# Tuning a minibinder against a flavin reductase like domain-containing protein

The target is a flavin reductase like domain-containing protein from Alphaproteobacteria.

Target sequence: MEFDLPSLNNKDRYKLLTSTIIPRPIALVSTIDEDGTLNCAPYSFFNAFSEDPPVCVLGIQRRPDLKPKDTSRLIRDGGEFVVNLVDMRIAEGMNISAIDFDPEIDEFDLAGFTPVASRKVAPPRIGEAPVAFECRRTVTLQLSAERDLVVGEILHMHAREGLIDPETLYLDRDQYDVVGRLYADLYAPLRDVFQLKRWEPDDYLAAHGLDAAGRPIDNDKT

Starting binder: DDEEFMQRDVDLAAAISRRHRRDGGTIEELREYLTRMVRRAFRMYGIDDEALVQRVIDRALAQ

Co-folded model of the target and the binder:
């Protein structure tokens, strides 16, 4: 079956993309505005894109009629934000943070989130999160009237105590029950992992009876 | 450095307090809110020191 994406409306494109590009990592972004108002919201158009420089990228909605002080405006215009990663412990709180409450309601408190001071940026991190990245926006690319890409340089990282071995920097997978976004209101933890070991070229050739040119070795000639 | 560490907590609490003052909240309500917030953050640092918590709040409200 085939689909001509340019001929579809935005809703149908979104449906096809978000139901097939899964699981998506989740950035639960926390911000603080110039008045001291805290905001947080989850974004699933998110990933790491470089280690040098260390960066992440967010696809955020660009809505010209948005009120000041929303999380998307603060990411784009304010320049500092914190990406909090989401595990099973905070998944319900993340879902609460997506509710469009009136500004006077403390959604951090309703979500069960503790604002904790960041080291290098003004916005707080979510203390309950397993991992947090302190970010500064370096690039904004407008894709359309409704969508921007934001590149954030990662200036500092927090991890839950015991999650990462401080000598080896290996993560303890049993302690990191990370959640991925599926389609609609569905999510899944990463479980039932399997390993695909990458062959070295010479090992692969030898194991499959191939010479250096990738041709079968003639076992009849000694 | 504890003093450098505490300054980030002071700055965050001060920013939050400006919004509460603008919205017409009482000083007593604000202090109660900040105390809960800072105490919870300090417990995540492994710090159980109420005098330090209150010093953060006093400095934040002085800004």
């Amino acid at each position: 079956m085939e689909f001509d994406l340019p001929s579809l409306n935005n809703k149908d494109r979104y449906k096809l993309l978000t139901s097939t590009i899964i699981p998506r990592p989740i950035a639960l972004v926390s911000t603080i505005d110039e008045d001291g108002t805290l905001n947080c919201a989850p974004y699933s158009f998110f990933n790491a894109f470089s280690e040098d420089p260390p960066v992440c990228v967010l696809g955020i909605q660009r809505r010209p009629d948005l009120k000041p002080k929303d999380t998307s405006r603060l990411i784009r215009d304010g320049g500092e934000f914190v990406v909090n990663l989401v595990d099973m412990r905070i998944a319900e709180g993340m879902n609460i943070s997506a509710i469009d409450f009136d500004p006077e309601i403390d959604e951090f408190d309703l979500a069960g989130f503790t604002p904790v001071a960041s080291r290098k940026v003004a916005p707080p991190r979510i203390g309950e999160a397993p991992v947090a990245f302190e970010c500064r926006r370096t690039v904004t690319l407008q894709l359309s009237a409704e969508r921007d890409l934001v590149v954030g340089e990662i200036l500092h990282m927090h991890a839950r105590e015991g999650l990462i071995d401080p000598e080896t920097l290996y993560l303890d997978r049993d302690q990191y029950d990370v959640v991925g976004r599926l389609y609609a209101d569905l999510y899944a933890p990463l479980r039932d992992v399997f390993q695909l070991k990458r062959w070295e070229p010479d090992d692969y050739l030898a194991a499959h009876g191939l010479d250096a040119a990738g041709r079968p070795i003639d076992n009849d000639k000694t | 450095d504890d003093e450098e560490f505490m300054q980030r907590d002071v700055d965050l609490a001060a920013a939050i307090s400006r919004r509460h003052r603008r919205d017409g909240g009482t000083i007593e309500e604000l202090r109660e809110y900040l105390t809960r917030m800072v105490r919870r953050a300090f417990r995540m640092y492994g710090i159980d020191d109420e005098a330090l918590v209150q010093r953060v709040i006093d400095r934040a409200l002085a800004q």

All structures and binding outcomes here are computed predictions, and none has been tested experimentally.

## I27->T and M37->R

Is the mutant with I27->T and M37->R a stronger or weaker binder than the starting design, our first baseline?

Result: Predicted to be weaker, so both mutations are dropped. Position 27, on the binder's second helix, has no lasting target contact as either residue. Further along, R37 keeps methionine's contact with target P115 and adds salt bridges to target D106 and D109. Exposed salt bridges may gain little over contact with water, though either mutation could explain the loss.

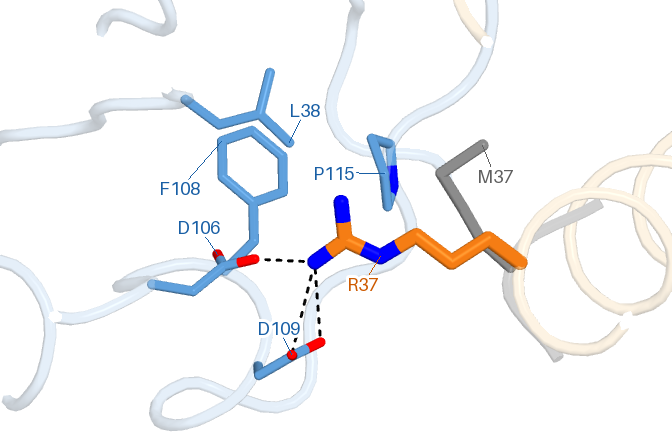
M37->R near target D106, D109 and P115, with the old side chain gray, the new one orange and target residues blue. In every panel, a dashed line is a polar contact in that particular model; the discussion ignores those that don't recur across predictions.

## R40->V and Y45->S

Is binding gained or reduced with R40->V and Y45->S?

Result: Predicted binding is greatly reduced. On the baseline's second helix, R40 hydrogen-bonds to target T114 and forms a salt bridge with target E128, while binder Y45 rests against target V116. The shorter replacements probably cannot reach these partners, but the mutant cannot be placed reliably on the target.

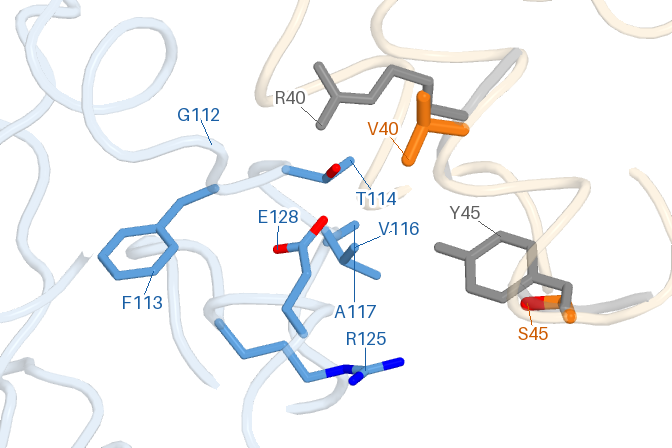
R40->V and Y45->S, overlaid on the baseline pose near target T114, V116 and E128.

## R40->V

How does R40->V alone affect the bound state?

Result: The modeled bound state is strongly destabilized. Even with binder Y45 intact, no convincing binding arrangement emerges. Valine can neither hydrogen-bond through its side chain to target T114 nor pair with E128, which suggests that this position needs arginine's reach and polar tip.

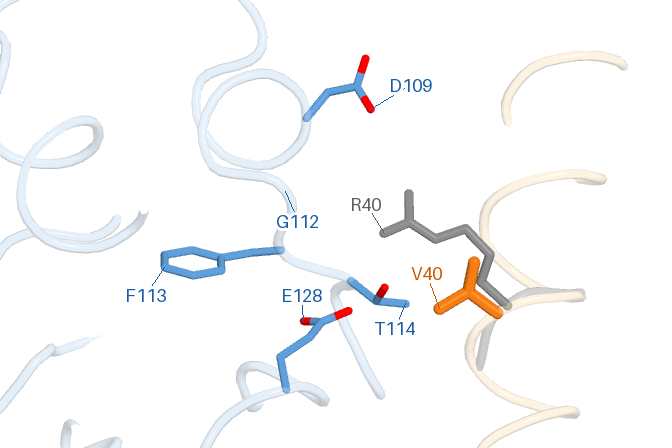
R40->V, overlaid on the baseline pose near target T114 and E128.

## M37->L

Is the M37->L mutant a stronger or weaker binder than the baseline?

Result: Neither; it is predicted to be about on par, and M37 stays. Leucine sits against target P115 just as methionine does, so a nonpolar side chain of similar size seems sufficient. Binder R8 and R19 pick up contacts with target R119 and E104, respectively, without a clear benefit.

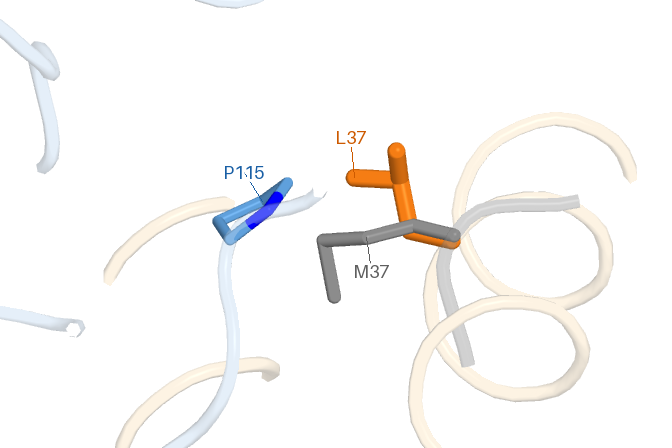
M37->L beside target P115.

## L12->R

Does L12->R increase or reduce binding?

Result: It sharply reduces predicted binding. L12, on the binder's first helix, nestles among target P115, A117 and P124, all nonpolar. The mutant's placement is uncertain, but a likely explanation is that arginine brings a long, charged side chain into a patch that cannot compensate it for lost water.

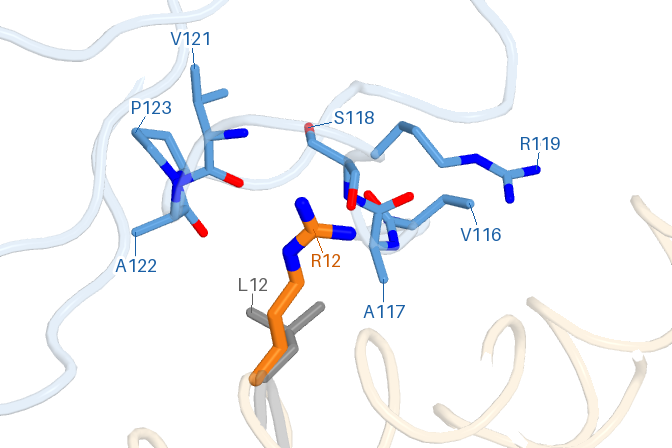
L12->R, overlaid on the baseline pose near target V116, A117 and V121.

## M44->Q and Y45->F

What do M44->Q and Y45->F do to the bound state?

Result: They are predicted to destabilize it severely. In the baseline, these second-helix neighbors cover adjacent surfaces: M44 lies over target T114, G127 and E128, and Y45 meets target V116. Glutamine makes the first side chain more polar, and phenylalanine removes the second's hydroxyl. Either could matter, and the modeled complex is too uncertain to say more.

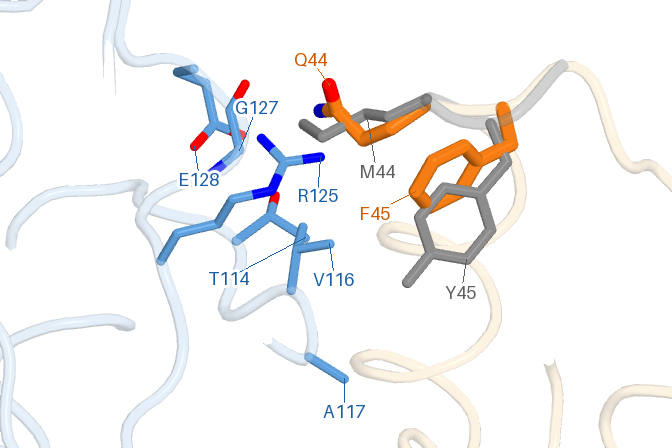
M44->Q and Y45->F near target T114, V116, G127 and E128.

## I16->R

Does I16->R make a stronger or weaker binder than the baseline?

Result: A much weaker one, by prediction. I16, on the first helix, makes a hydrophobic contact with target L38. With arginine there, the binder finds no well-defined position, perhaps because a long, charged side chain fits poorly against that leucine.

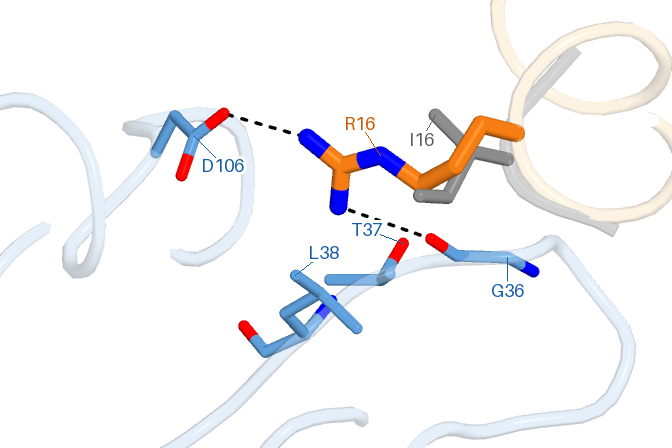
I16->R near target G36, T37, L38 and D106.

## R8->T and Y45->V

Is binding gained or reduced with R8->T and Y45->V?

Result: Computed binding falls steeply. From the first helix, R8 hydrogen-bonds to the backbone of target S118 and V121, whereas threonine only grazes target A117, S118 and R119. Binder V45 likewise just brushes target V116 and R125, although binder A41 now meets V116. Both replacements look too short, but their effects cannot be separated here.

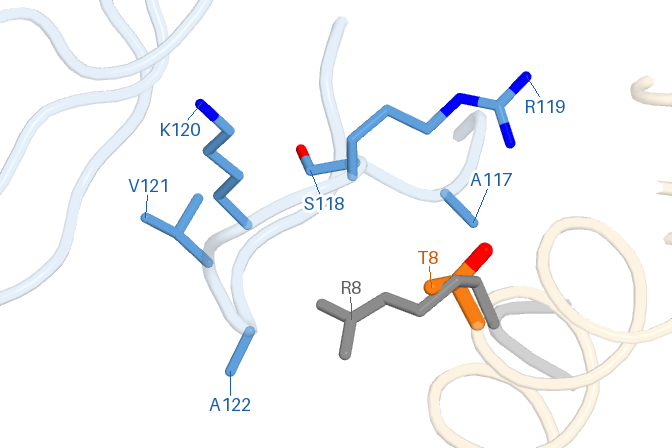
R8->T beside the target loop running from A117 to A122.

## M37->Y

How does the bound state respond to M37->Y?

Result: It is strongly destabilized in the prediction. Tyrosine still lies against target P115, so the contacts do not explain the drop. Since leucine is tolerated and the arginine-containing mutant does worse, this position may prefer a medium-sized nonpolar side chain to a larger one with a polar end.

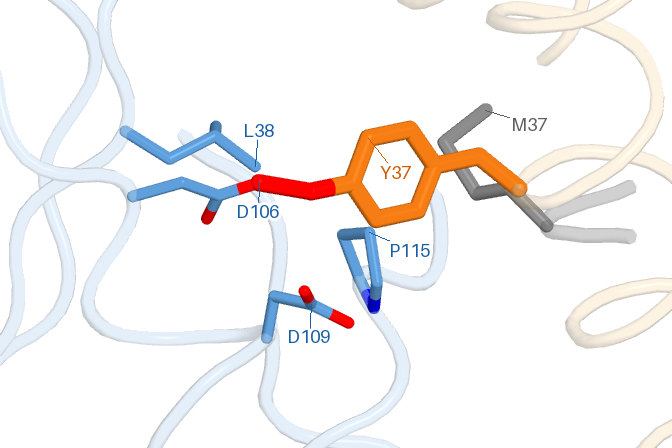
M37->Y near target L38, D106, D109 and P115.

## R8->I

Is the R8->I mutant a stronger or weaker binder than the baseline?

Result: Predicted to be far weaker, with no dependable placement on the target. Isoleucine's side chain cannot replace arginine's hydrogen bonds to the backbone of target S118 and V121. Together with the threonine mutant, this suggests that the target loop favors a long hydrogen-bond donor.

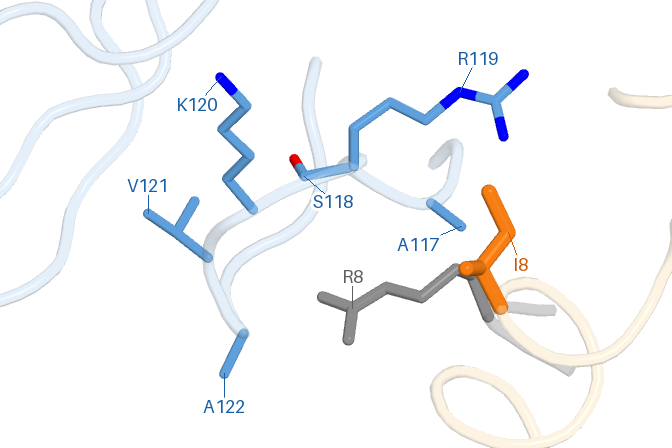
R8->I near target S118, R119, K120 and V121.

## M44->F

Is binding gained or reduced with M44->F?

Result: Gained, according to the prediction, and this mutant becomes the baseline. Phenylalanine keeps methionine's contacts with target T114, G127 and E128 and extends to V116, which binder A41 now touches too. Glycine has no side chain, so the surface at target G127 plausibly suits a flat ring, which also has less flexibility to lose than methionine.

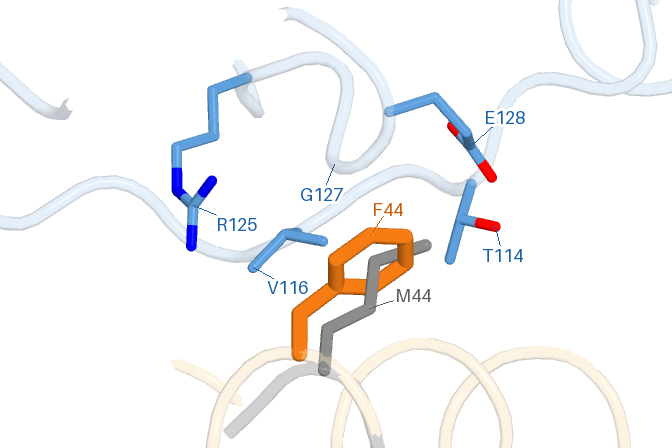
M44->F near target T114, V116, G127 and E128.

## R22->E and F44->H

What is the impact of R22->E and F44->H on the bound state?

Result: It is expected to be greatly destabilized, so the baseline keeps R22 and F44. On the first helix, R22 forms a salt bridge with target D35, and glutamate turns this into a meeting of negative charges. Histidine retains phenylalanine's partners and adds a hydrogen bond to the backbone of target G127. Charge repulsion, the cost of burying a more polar ring, or both could outweigh that bond.

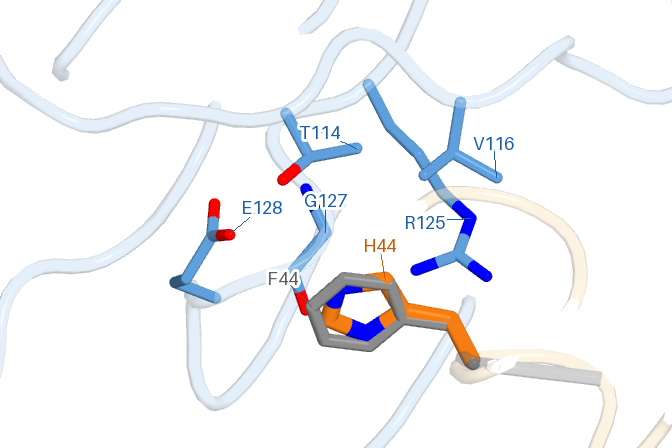
F44->H near target T114, V116, G127 and E128.

## R19->K

Does the R19->K mutant bind more strongly or more weakly than the baseline?

Result: Neither; predicted binding is similar, and R19 stays. This first-helix arginine touches target G36 and E104 and hydrogen-bonds to the E104 backbone, while its own backbone bonds to that of target D35. Lysine simply rests on target G36 and T37, which suggests that those hydrogen bonds add little overall.

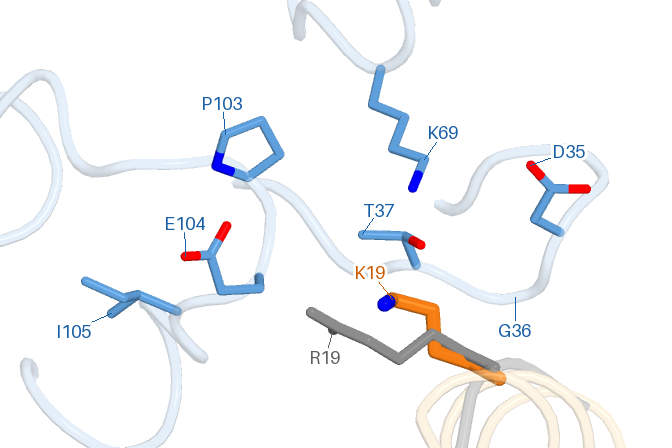
R19->K near target D35, G36, T37 and E104.

## D9->N and R22->K

Do D9->N and R22->K increase or reduce binding?

Result: They increase predicted binding, and both join the baseline. Position 9, on the first helix, only skims target A117 before and after, and K22 gives up the salt bridge to target D35, so the mutated residues' own contacts do not explain the gain.

Elsewhere, binder F5 now meets target R119. Binder R8 settles against target V121 and trades a backbone hydrogen bond at target S118 for one at K120. Binder I16 leaves target L38, and binder R19 loses its backbone bond to target D35. The helix may be sitting more favorably against the target loop, but neither mutation can be credited alone.

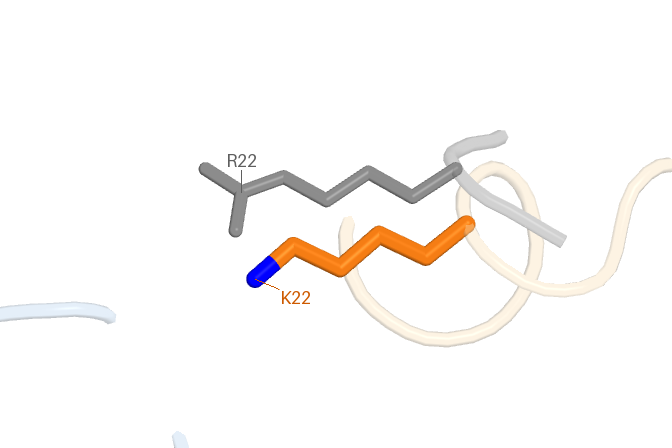
R22->K, with the old binder overlaid on the new pose and no target residue close enough to draw.

## Y33->R

How does Y33->R affect the bound state?

Result: Its computed stability is essentially unaltered, so Y33 stays. This second-helix tyrosine makes only glancing contact with target D109, whereas arginine forms a salt bridge with it. The attraction may be offset by the cost of shedding water and fixing a flexible side chain in place.

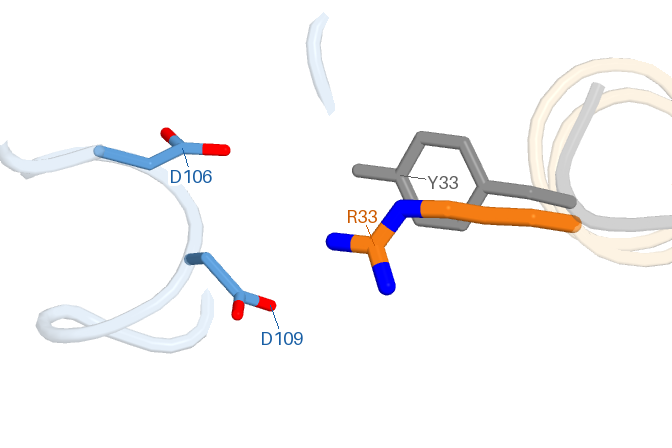
Y33->R near target D106 and D109.

## H20->A

Is the H20->A mutant a stronger or weaker binder than the baseline?

Result: Neither; the two are predicted to be about equal, and H20 stays. Neither histidine nor alanine makes persistent contact with the target from this first-helix position, which probably explains why the swap matters so little.

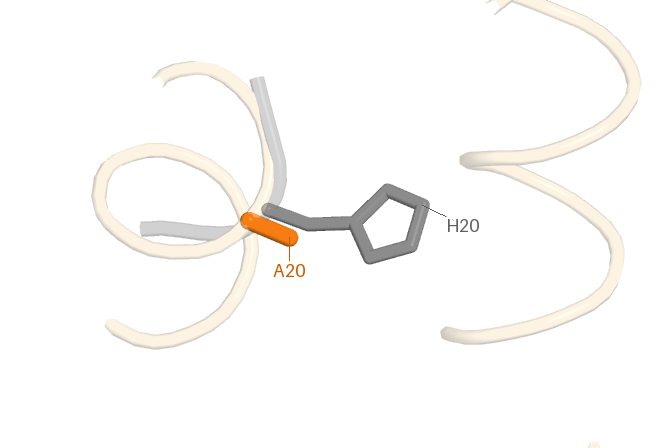
H20->A, with no target residue close enough to draw.

## What this target wants from a binder

The best design carries D9->N, R22->K and M44->F. It is predicted to bind far better than the starting design, with a confidently modeled interface.

Final binder: DDEEFMQRNVDLAAAISRRHRKDGGTIEELREYLTRMVRRAFRFYGIDDEALVQRVIDRALAQ

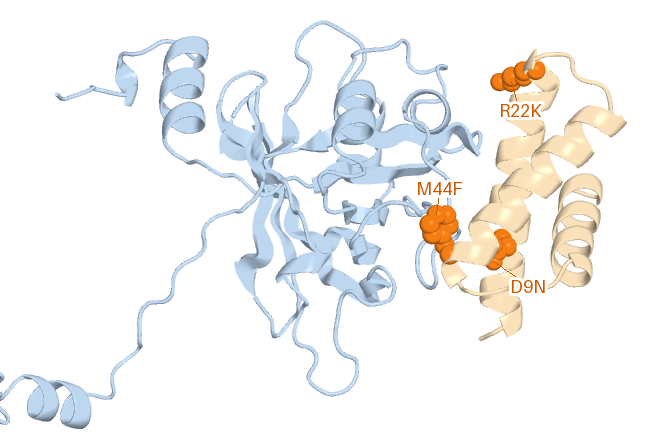
The final complex, with the target pale blue, the binder pale orange and side chains that differ from the start as orange spheres.

The predictions favor a binder that grips the target stretch from T114 to E128. On the first helix, they favor arginine at position 8, hydrogen-bonding to the backbone of target R119, K120 and V121, and leucine at 12, against target L38, P115, V116, A117 and P124.

On the second helix, they favor methionine or leucine at 37 against target P115, arginine at 40 beside target T114, and phenylalanine at 44 over target V116 and G127. Binder Y45, which ends up touching target V116, R119, R125 and H158 and hydrogen-bonding to the A117 backbone, also looks worth keeping, although it is never mutated alone.

The predictions argue against arginine at binder positions 12 and 16, short branched residues at 8 and 40, and tyrosine at 37. Polar residues at 44 and glutamate at 22 are suspect, but only on the evidence of double mutants. Positions 19, 20 and 33 tolerate the swaps tried, and added salt bridges to target D106 or D109 bring no predicted gain. Well-fitted nonpolar contacts and hydrogen bonds to the target loop around K120 appear to count for more.